Designing an antibody Fv against a blue copper domain protein

The site on this blue (type 1) copper domain-containing protein from Actinomycetota poses a mixed chemical problem. Its loops set hydrophobic side chains among hydroxyls, charges and exposed backbone, so a binder must cover nonpolar surface without burying polar groups unpaired.

Target sequence: MKRLRLGAAAVAAFALTALPAQGGAAPIKLTGTVGPGFTIKLTIGGKTVKALKPGKYALTIADRSAIHNFHLTGPGVKVDSGVARKGTKTYPITLRKGTYKFVCDPHNTTMKGSFVVR

Starting antibody: VH: QVQLVQSGAEVKKPGASVKVSCKASGYIFTKYMMNWMRQAPGQGLEWMGWILIGYGVIKYADKFQGRVTFTLDTSISTAYMELSRLRSDDTAVYYCARMGQYDAYSFYWGQGTLVTVSS VL: DVVMTQSPLSLPVTLGQPASISCRSSQSFVDSDDPKMLHWYLQKPGQSPQLLIYKVSNRASGVPDRFSGSGSGTDFTLKISRVEAEDVGVYYCMQGTDETRTFGQGTKLEIK

Modelled complex:
């Protein structure tokens, strides 16, 4: 929501162009978290993601530790919050039919998950 | 089967530097975080920092910032800790400790290296 | 930086009697709904420290149930319901985040 270019000024940044300052619904929000400890999660509306529909989403990643990252890969998507970085950042993504995987790269045996888009 | 074998005891004069080695075996060296601790005679444990080996990310404890350096030789699975401008109160047993992959509280310890700083 | 303060620093105990060790943090550890990252270690004579209790109250594998941990906020306690000879050593609390670790001074437990 707020991590995306928002407000009246955001109208000029809308990627599909020509959409004037319309009051529009925000993209569907996904939340990815790494930490505290050795945890990684992906949620929508506070619930664990198992399956999603194709479409545009706003992925907000909260990276709570410099020893972790949140790395999402799948059809048309490669997002990496980066090791040695902390903080929260929002990534616009477009999900297509297929399987997506997310992982903390340094801890990839336990800090991982997946979901399908159908 | 995780083993951490540290270099032998050292005697140093004030103002010198010491470099302690920690050779790892029994696991993939670059997949794990290495911590360094020390314990002065009759004193408690003191954390000096860590290195996330495969990524080269380092954190030094504030007390040691500017005097301690962590380095690696991944070709021989060895981590190093160098402490400069030694003082007598740097006399301690120095430990490397590999952190568990799944938590921040499990450690596999080296045998320790006694560093004595005396004039 | 956080300072972890243990009490007592020396703890002579009669065999079979209970023991209690206090650990206090200089700052409250309320962070964003996360579990407390406080752990207890025992360093037996001549050995490296061994994990005893993790995340305040969970016993590590192989730790007898006479050991228990509790606490929250700034105040944490390790209890031994009945001290045995094998419990001799130095007990440390440690607060560890993903990025930092701070040990208490240690509590030396001895049989009197």
């Amino acid at each position: 929501m707020k991590r995306l270019r928002l407000g009246a000024a955001a109208v000029a940044a809308f990627a599909l162009t020509a959409l004037p300052a319309q009051g529009g619904a925000a993209p569907i929000k996904l939340t990815g978290t790494v930490g505290p400890g050795f945890t990684i999660k992906l949620t929508i509306g506070g619930k664990t993601v198992k399956a999603l529909k194709p479409g545009k989403y706003a992925l907000t990643i909260a990276d709570r530790s410099a020893i972790h990252n949140f790395h999402l890969t799948g059809p048309g998507v490669k997002v990496d919050s980066g090791v040695a970085r902390k903080g929260t950042k929002t990534y616009p993504i477009t999900l297509r039919k297929g399987t997506y995987k997310f992982v903390c790269d340094p801890h990839n045996t336990t800090m991982k998950g997946s979901f399908v888009v159908r | 089967q995780v083993q951490l074998v540290q270099s032998g005891a050292e005697v140093k004069k004030p103002g010198a530097s010491v470099k302690v080695s920690c050779k790892a075996s029994g696991y993939i060296f670059t997949k794990y975080m290495m911590n360094w601790m020390r314990q002065a005679p009759g004193q408690g444990l003191e954390w000096m920092g860590w290195i996330l080996i495969g990524y080269g990310v380092i954190k030094y404890a504030d007390k040691f910032q500017g005097r301690v350096t962590f380095t690696l030789d991944t070709s021989i699975s060895t981590a190093y800790m160098e402490l400069s401008r030694l003082r007598s109160d740097d006399t301690a047993v120095y430990y490397c400790a590999r952190m568990g992959q799944y938590d921040a509280y499990s450690f596999y310890w080296g045998q320790g290296t006694l560093v004595t700083v005396s004039s | 930086d956080v300072v972890m303060t243990q009490s007592p620093l020396s703890l002579p105990v009669t065999l079979g009697q209970p023991a209690s060790i206090s650990c206090r943090s200089s700052q409250s550890f309320v962070d964003s709904d996360d579990p407390k990252m406080l752990h207890w270690y025992l360093q037996k004579p001549g050995q490296s420290p061994q994990l005893l209790i993790y995340k305040v109250s969970n016993r590590a594998s192989g730790v007898p149930d006479r050991f228990s941990g509790s606490g929250s906020g700034t105040d944490f306690t390790l209890k031994i319901s009945r001290v045995e000879a094998e419990d001799v050593g130095v007990y440390y609390c440690m607060q560890g985040t993903d990025e930092t670790r701070t040990f208490g001074q240690g509590t030396k437990l001895e049989i009197k």

All structures here are predictions, and each verdict on binding is computed from them, with nothing measured. Numbering runs sequentially along each chain. Antibody residues are marked heavy or light, and the baseline is the best design so far.

Design 1. Q: What does heavy L52I with light D98T do? Heavy Leu52 rests against target Ile67 and Pro106, while light Asp98 contacts target Ile67 and hydrogen-bonds to Ser65 and the Gly37 backbone.
A: The design is predicted to bind worse, and the start remains the baseline. No reliable pose emerges, though threonine plausibly cannot reproduce the carboxylate's hydrogen bonds.

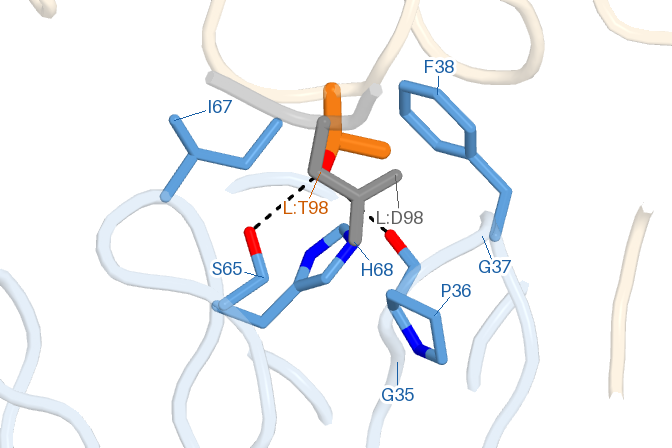
Light D98T is shown with the old side chain gray, the new one orange and target residues, including Gly37, Ser65 and Ile67, blue. The close-ups each come from a single predicted structure, whose polar contacts are dashed; only those that persist from model to model count as bonds in the text.

Design 2. Q: What about heavy Y55L/Q101L with light D98P? Heavy Tyr55 covers target Val83 and Pro106, heavy Gln101 grazes target Phe38, Pro106, His107 and Thr109, and light Asp98 bonds as before.
A: This is a large predicted loss, with no trustworthy pose to inspect. Proline's lack of hydrogen-bonding side-chain groups may contribute, as may removing the tyrosine ring.

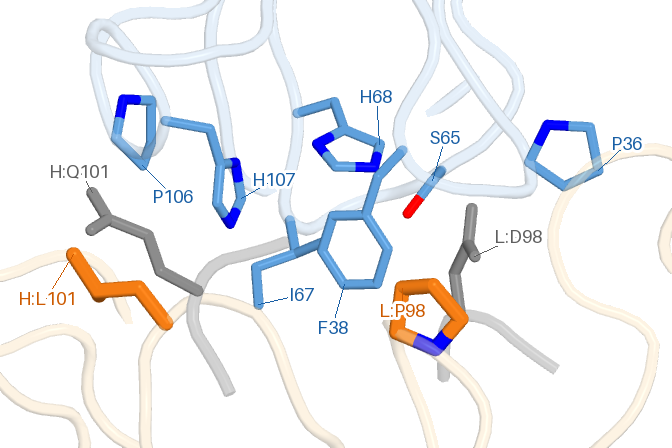
Light D98P and heavy Q101L appear with target Phe38, Ser65, Ile67 and His107.

Design 3. Q: How does heavy A104Y with light D33N/G96M fare? Heavy Ala104 only brushes target Phe38, and neither light residue makes steady contact.
A: It outperforms the start in silico and becomes the baseline. Heavy Tyr104 lies against target Phe38, His107 and Thr110, hydrogen-bonding to Thr109, Thr110 and the His107 backbone. The new light residues make only glancing contact, but light Met37 now meets target Phe38, and the heavy Gln101 backbone bonds to target Thr109. Tyrosine's ring and hydroxyl seem suited to this aromatic and polar patch, although its contribution is not isolated.

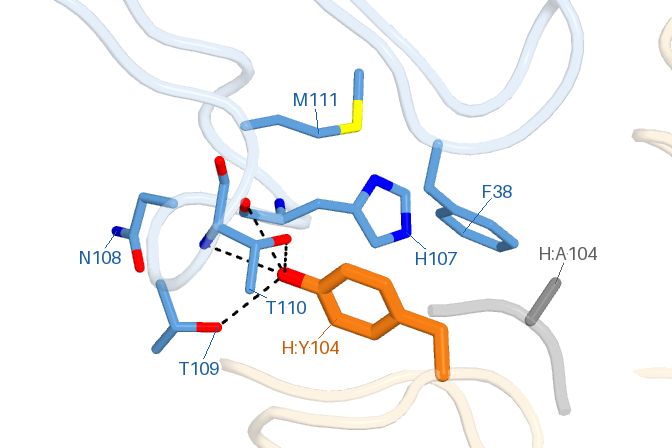
Heavy A104Y is shown among target Phe38, His107, Thr109 and Thr110.

Design 4. Q: What follows from light N33D/M37L? Light Asn33 skims target Pro36, Gly37 and Arg64, and light Met37 leans on target Phe38.
A: Predicted binding is about the same, so the baseline stays. Light Asp33 just reaches target Arg64, and light Leu37 grazes target Gly37. The methionine's contact appears dispensable.

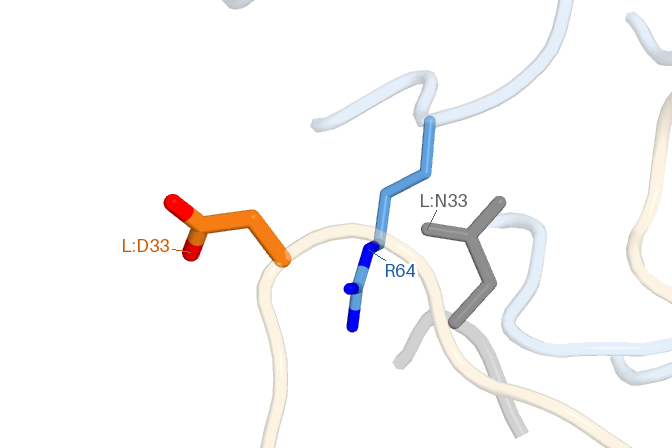
Light N33D is drawn with target Arg64.

Design 5. Q: What happens with heavy G56R/G100D and light S32G? None of the original residues contacts the target consistently.
A: The design ties with the baseline in silico and is set aside. Heavy Gln101 loses its packing against target Thr109, but the new residues stay off the interface, which may be why the added charges are tolerated.

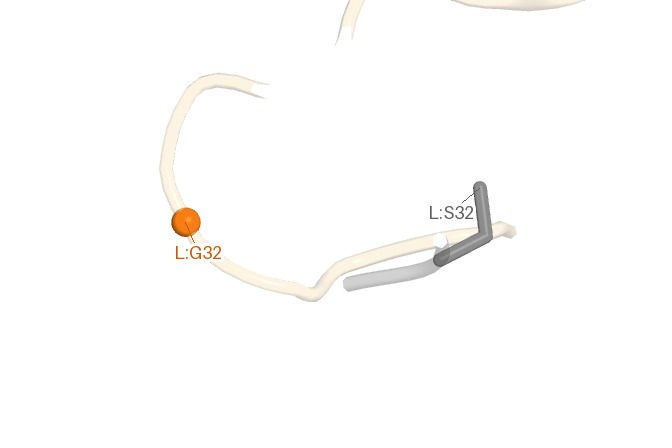
Light S32G is shown with no target residue close enough to draw.

Design 6. Q: How does heavy Y104L/Y105L with light E99D compare? Both heavy tyrosines contact target Phe38, heavy Tyr104 also bonds to target His107, Thr109 and Thr110, and light Glu99 forms a salt bridge with target Lys86.
A: It underperforms in silico. The pose shifts, none of the new residues holds a steady contact, and heavy Gln101 loses its backbone bond to target Thr109. Leucine lacks the ring and hydroxyl, and aspartate is shorter than glutamate, so lost reach is a likely cause.

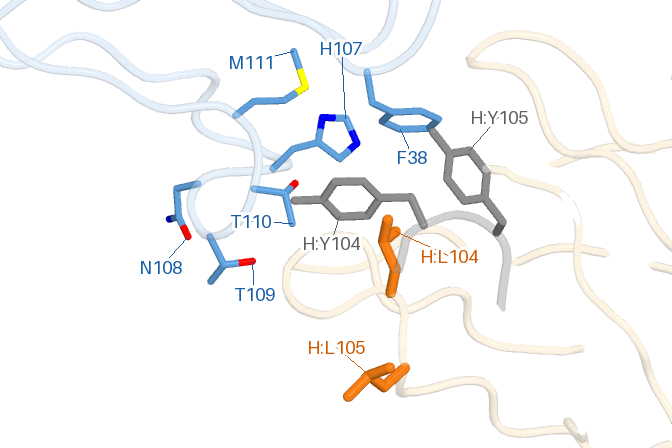
Heavy Y104L/Y105L appears with target Phe38, His107, Thr109 and Thr110.

Design 7. Q: And heavy Y55F/Y105L? Heavy Tyr55 sits against target Val83 and Pro106, and heavy Tyr105 against target Phe38.
A: The pair is predicted to bind far worse. Heavy Phe55 keeps the old contacts and adds target Asp105, but heavy Leu105 disengages. In the shifted pose, heavy Met99 leaves target Phe38 and heavy Gln101 leaves target Thr109. Both designs carrying heavy Y105L shift, suggesting that this ring steadies the loop, though the missing hydroxyl at heavy position 55 may also matter.

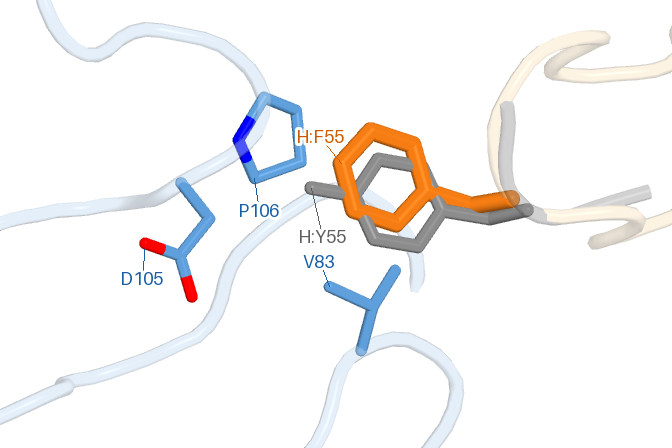
Heavy Y55F is drawn beside target Val83, Asp105 and Pro106.

Design 8. Q: What comes of heavy S106K with light S32G? Neither serine has a lasting contact with the target.
A: A predicted gain makes this the new baseline. Heavy Lys106 makes no steady contact, and light Gly32 merely brushes target Pro36. Elsewhere, light Asp98 settles against target Gly37, and light Glu99 bonds to the target Ala66 backbone. An indirect adjustment of the loops is plausible. Light S32G also occurs in the neutral design 5, which points toward the lysine without isolating it.

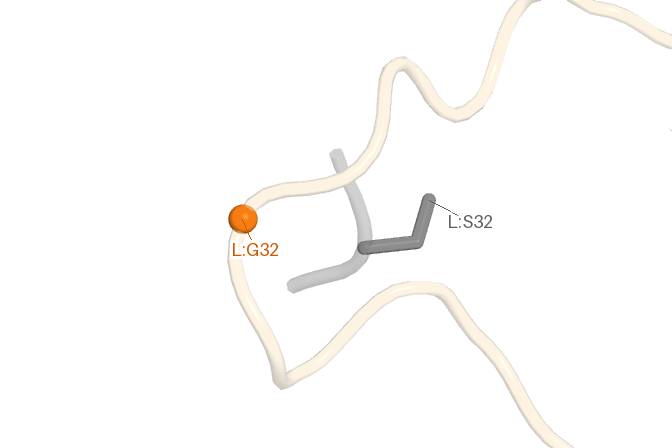
Light S32G appears with no target residue within drawing distance.

Design 9. Q: Where does heavy Y104P/K106F with light N33D lead? Heavy Tyr104 contacts target Phe38 and His107 and bonds to Thr109 and Thr110, heavy Lys106 has no steady partner, and light Asn33 grazes target Pro36.
A: The result is a predicted loss. Heavy Pro104 retains only target Phe38, heavy Phe106 stays unengaged, and light Asp33 skims target Pro36 and Arg64. Losing the tyrosine's hydrogen bonds, along with the heavy Gln101 backbone bond to target Thr109, probably contributes.

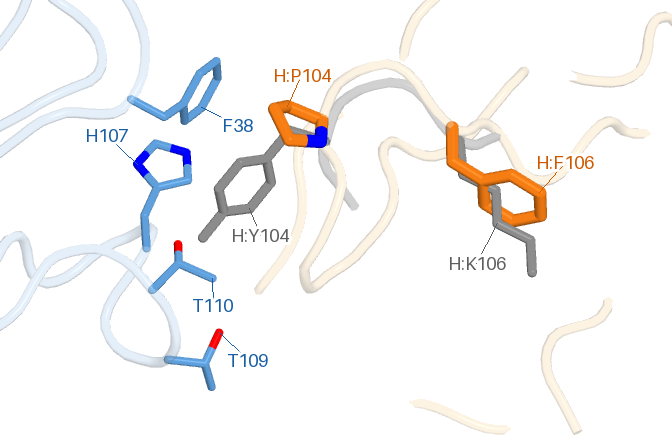
Heavy Y104P/K106F is shown with target Phe38, His107, Thr109 and Thr110.

Design 10. Q: What does heavy Q101E with light M37L do? Heavy Gln101 lies against target Thr109 and bonds to it through its own backbone, while light Met37 contacts target Phe38.
A: Predicted binding holds level, and design 8 remains the baseline. Heavy Glu101, similar in shape to glutamine, still contacts and bonds to target Thr109. Light Leu37 has no steady contact, but light Met96 moves against target Phe38, perhaps compensating.

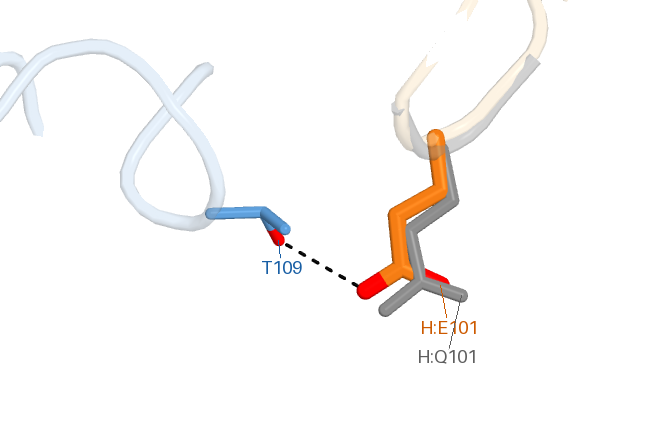
Heavy Q101E is drawn beside target Thr109.

Design 11. Q: How does heavy M99P/Q101E fare? Heavy Met99 rests on target Phe38, and heavy Gln101 engages target Thr109.
A: It is predicted to bind better and takes over as the baseline. Heavy Pro99 has no steady contact, while heavy Glu101 preserves the packing and backbone bond. Heavy Tyr102 gains target Thr110, and light Met96 gains target Phe38. Since heavy Q101E also appears in the neutral design 10, proline may help by restraining the loop, alone or together with glutamate.

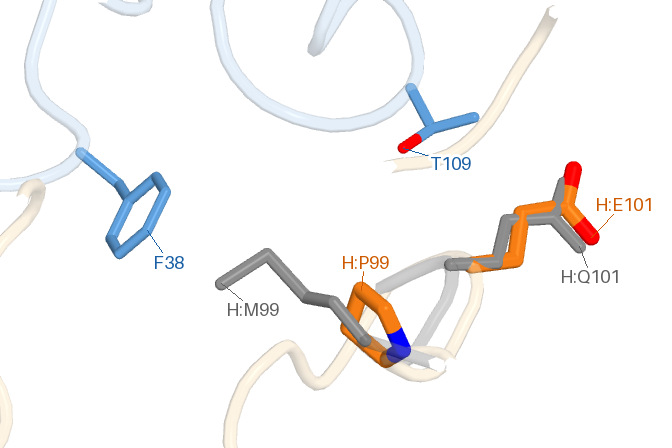
Heavy M99P/Q101E appears with target Phe38 and Thr109.

Design 12. Q: What about heavy Y32F/G56R? Neither heavy Tyr32 nor heavy Gly56 touches the target steadily.
A: There is no clear predicted change, and the baseline stands. Both replacements also remain off the interface, which probably explains the tolerance.

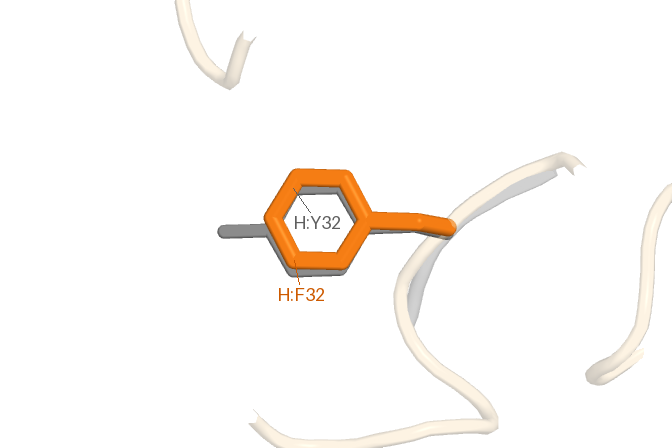
Heavy Y32F is shown with no target residue near enough to include.

Design 13. Q: What follows from heavy L52A with light T97I? Heavy Leu52 spans target Ile67 and Pro106, and light Thr97 brushes target Phe38.
A: The design underperforms by a wide margin in silico and yields no dependable pose. Alanine may leave a hydrophobic gap, and design 1 hints that leucine's shape matters too, but both designs also alter the light chain.

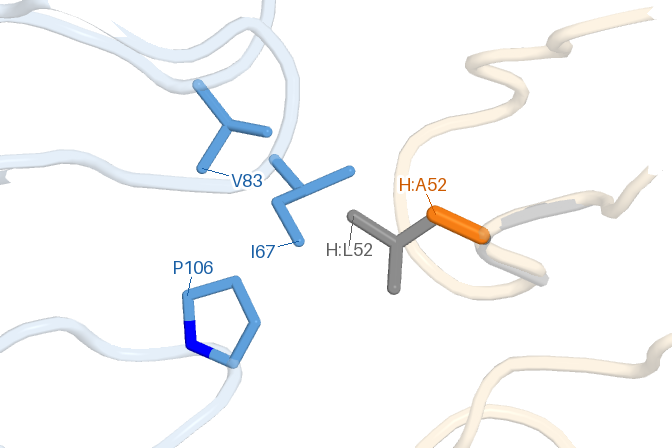
Heavy L52A is drawn with target Ile67, Val83 and Pro106.

Design 14. Q: How does heavy Y104T with light G32F/D98M compare? Heavy Tyr104 engages target Phe38, His107 and Thr110, and light Gly32 grazes target Pro36. Light Asp98 contacts target Ile67 and bonds to Gly37 and Ser65.
A: Predicted binding falls sharply, and the pose is too uncertain to read. Removing an aromatic ring and a hydrogen-bonding carboxylate could each be costly, as could crowding from the new phenylalanine.

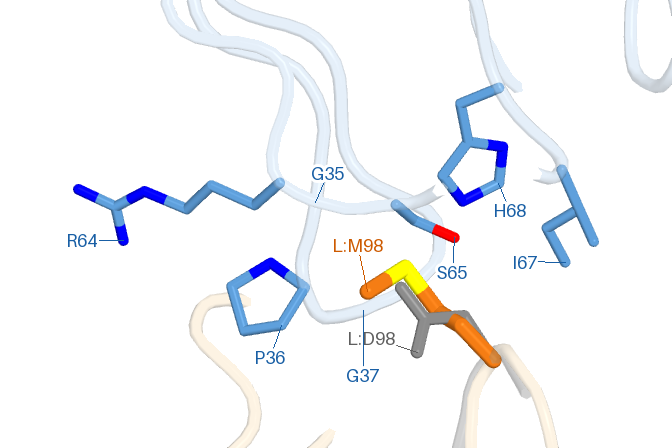
Light D98M appears among target Gly37, Arg64, Ser65 and Ile67.

The best overall is design 11, which is predicted to bind far better than the start and has a confidently modelled interface. It carries heavy M99P/Q101E/A104Y/S106K and light S32G/D33N/G96M.

Final antibody: VH: QVQLVQSGAEVKKPGASVKVSCKASGYIFTKYMMNWMRQAPGQGLEWMGWILIGYGVIKYADKFQGRVTFTLDTSISTAYMELSRLRSDDTAVYYCARPGEYDYYKFYWGQGTLVTVSS VL: DVVMTQSPLSLPVTLGQPASISCRSSQSFVDGNDPKMLHWYLQKPGQSPQLLIYKVSNRASGVPDRFSGSGSGTDFTLKISRVEAEDVGVYYCMQMTDETRTFGQGTKLEIK

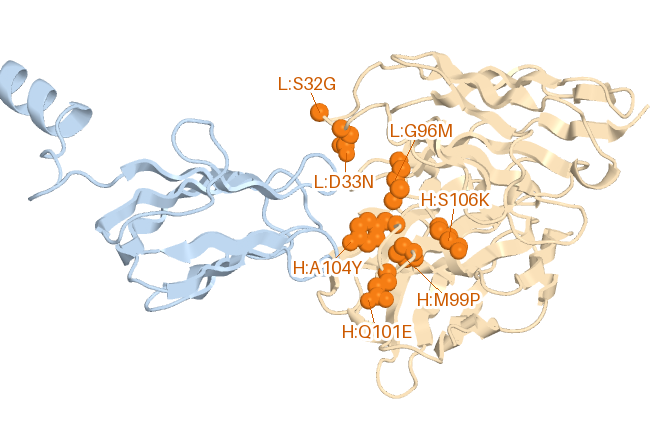
The final complex shows the target in pale blue, the antibody in pale orange and side chains that differ from the start as orange spheres.

The predictions favor hydrophobic cover bordered by well-placed polar groups. Heavy Met33, Trp50 and Leu52 surround target Ile67, while heavy Tyr55 and Val57 extend over target Val83, Ala84 and Pro106. Near target Phe38, tyrosines are favored at heavy positions 104 and 105, with light Met37 and Met96 adding nonpolar contact. Heavy Tyr102, heavy Tyr104 and the backbone at heavy position 101, whether glutamine or glutamate, engage the target's Thr109 and Thr110 stretch. Light Asp98 supplies a short carboxylate for target Ser65 and the Gly37 backbone, which light Asn33 also bonds to, and light Glu99 supplies a longer one for target Lys86. Heavy Pro99 and Lys106 may help indirectly through loop shape.

The predictions argue against shrinking or reshaping heavy Leu52, removing the rings at heavy positions 104 and 105, or replacing heavy Tyr55 or light Asp98, although each warning rests on designs with several substitutions.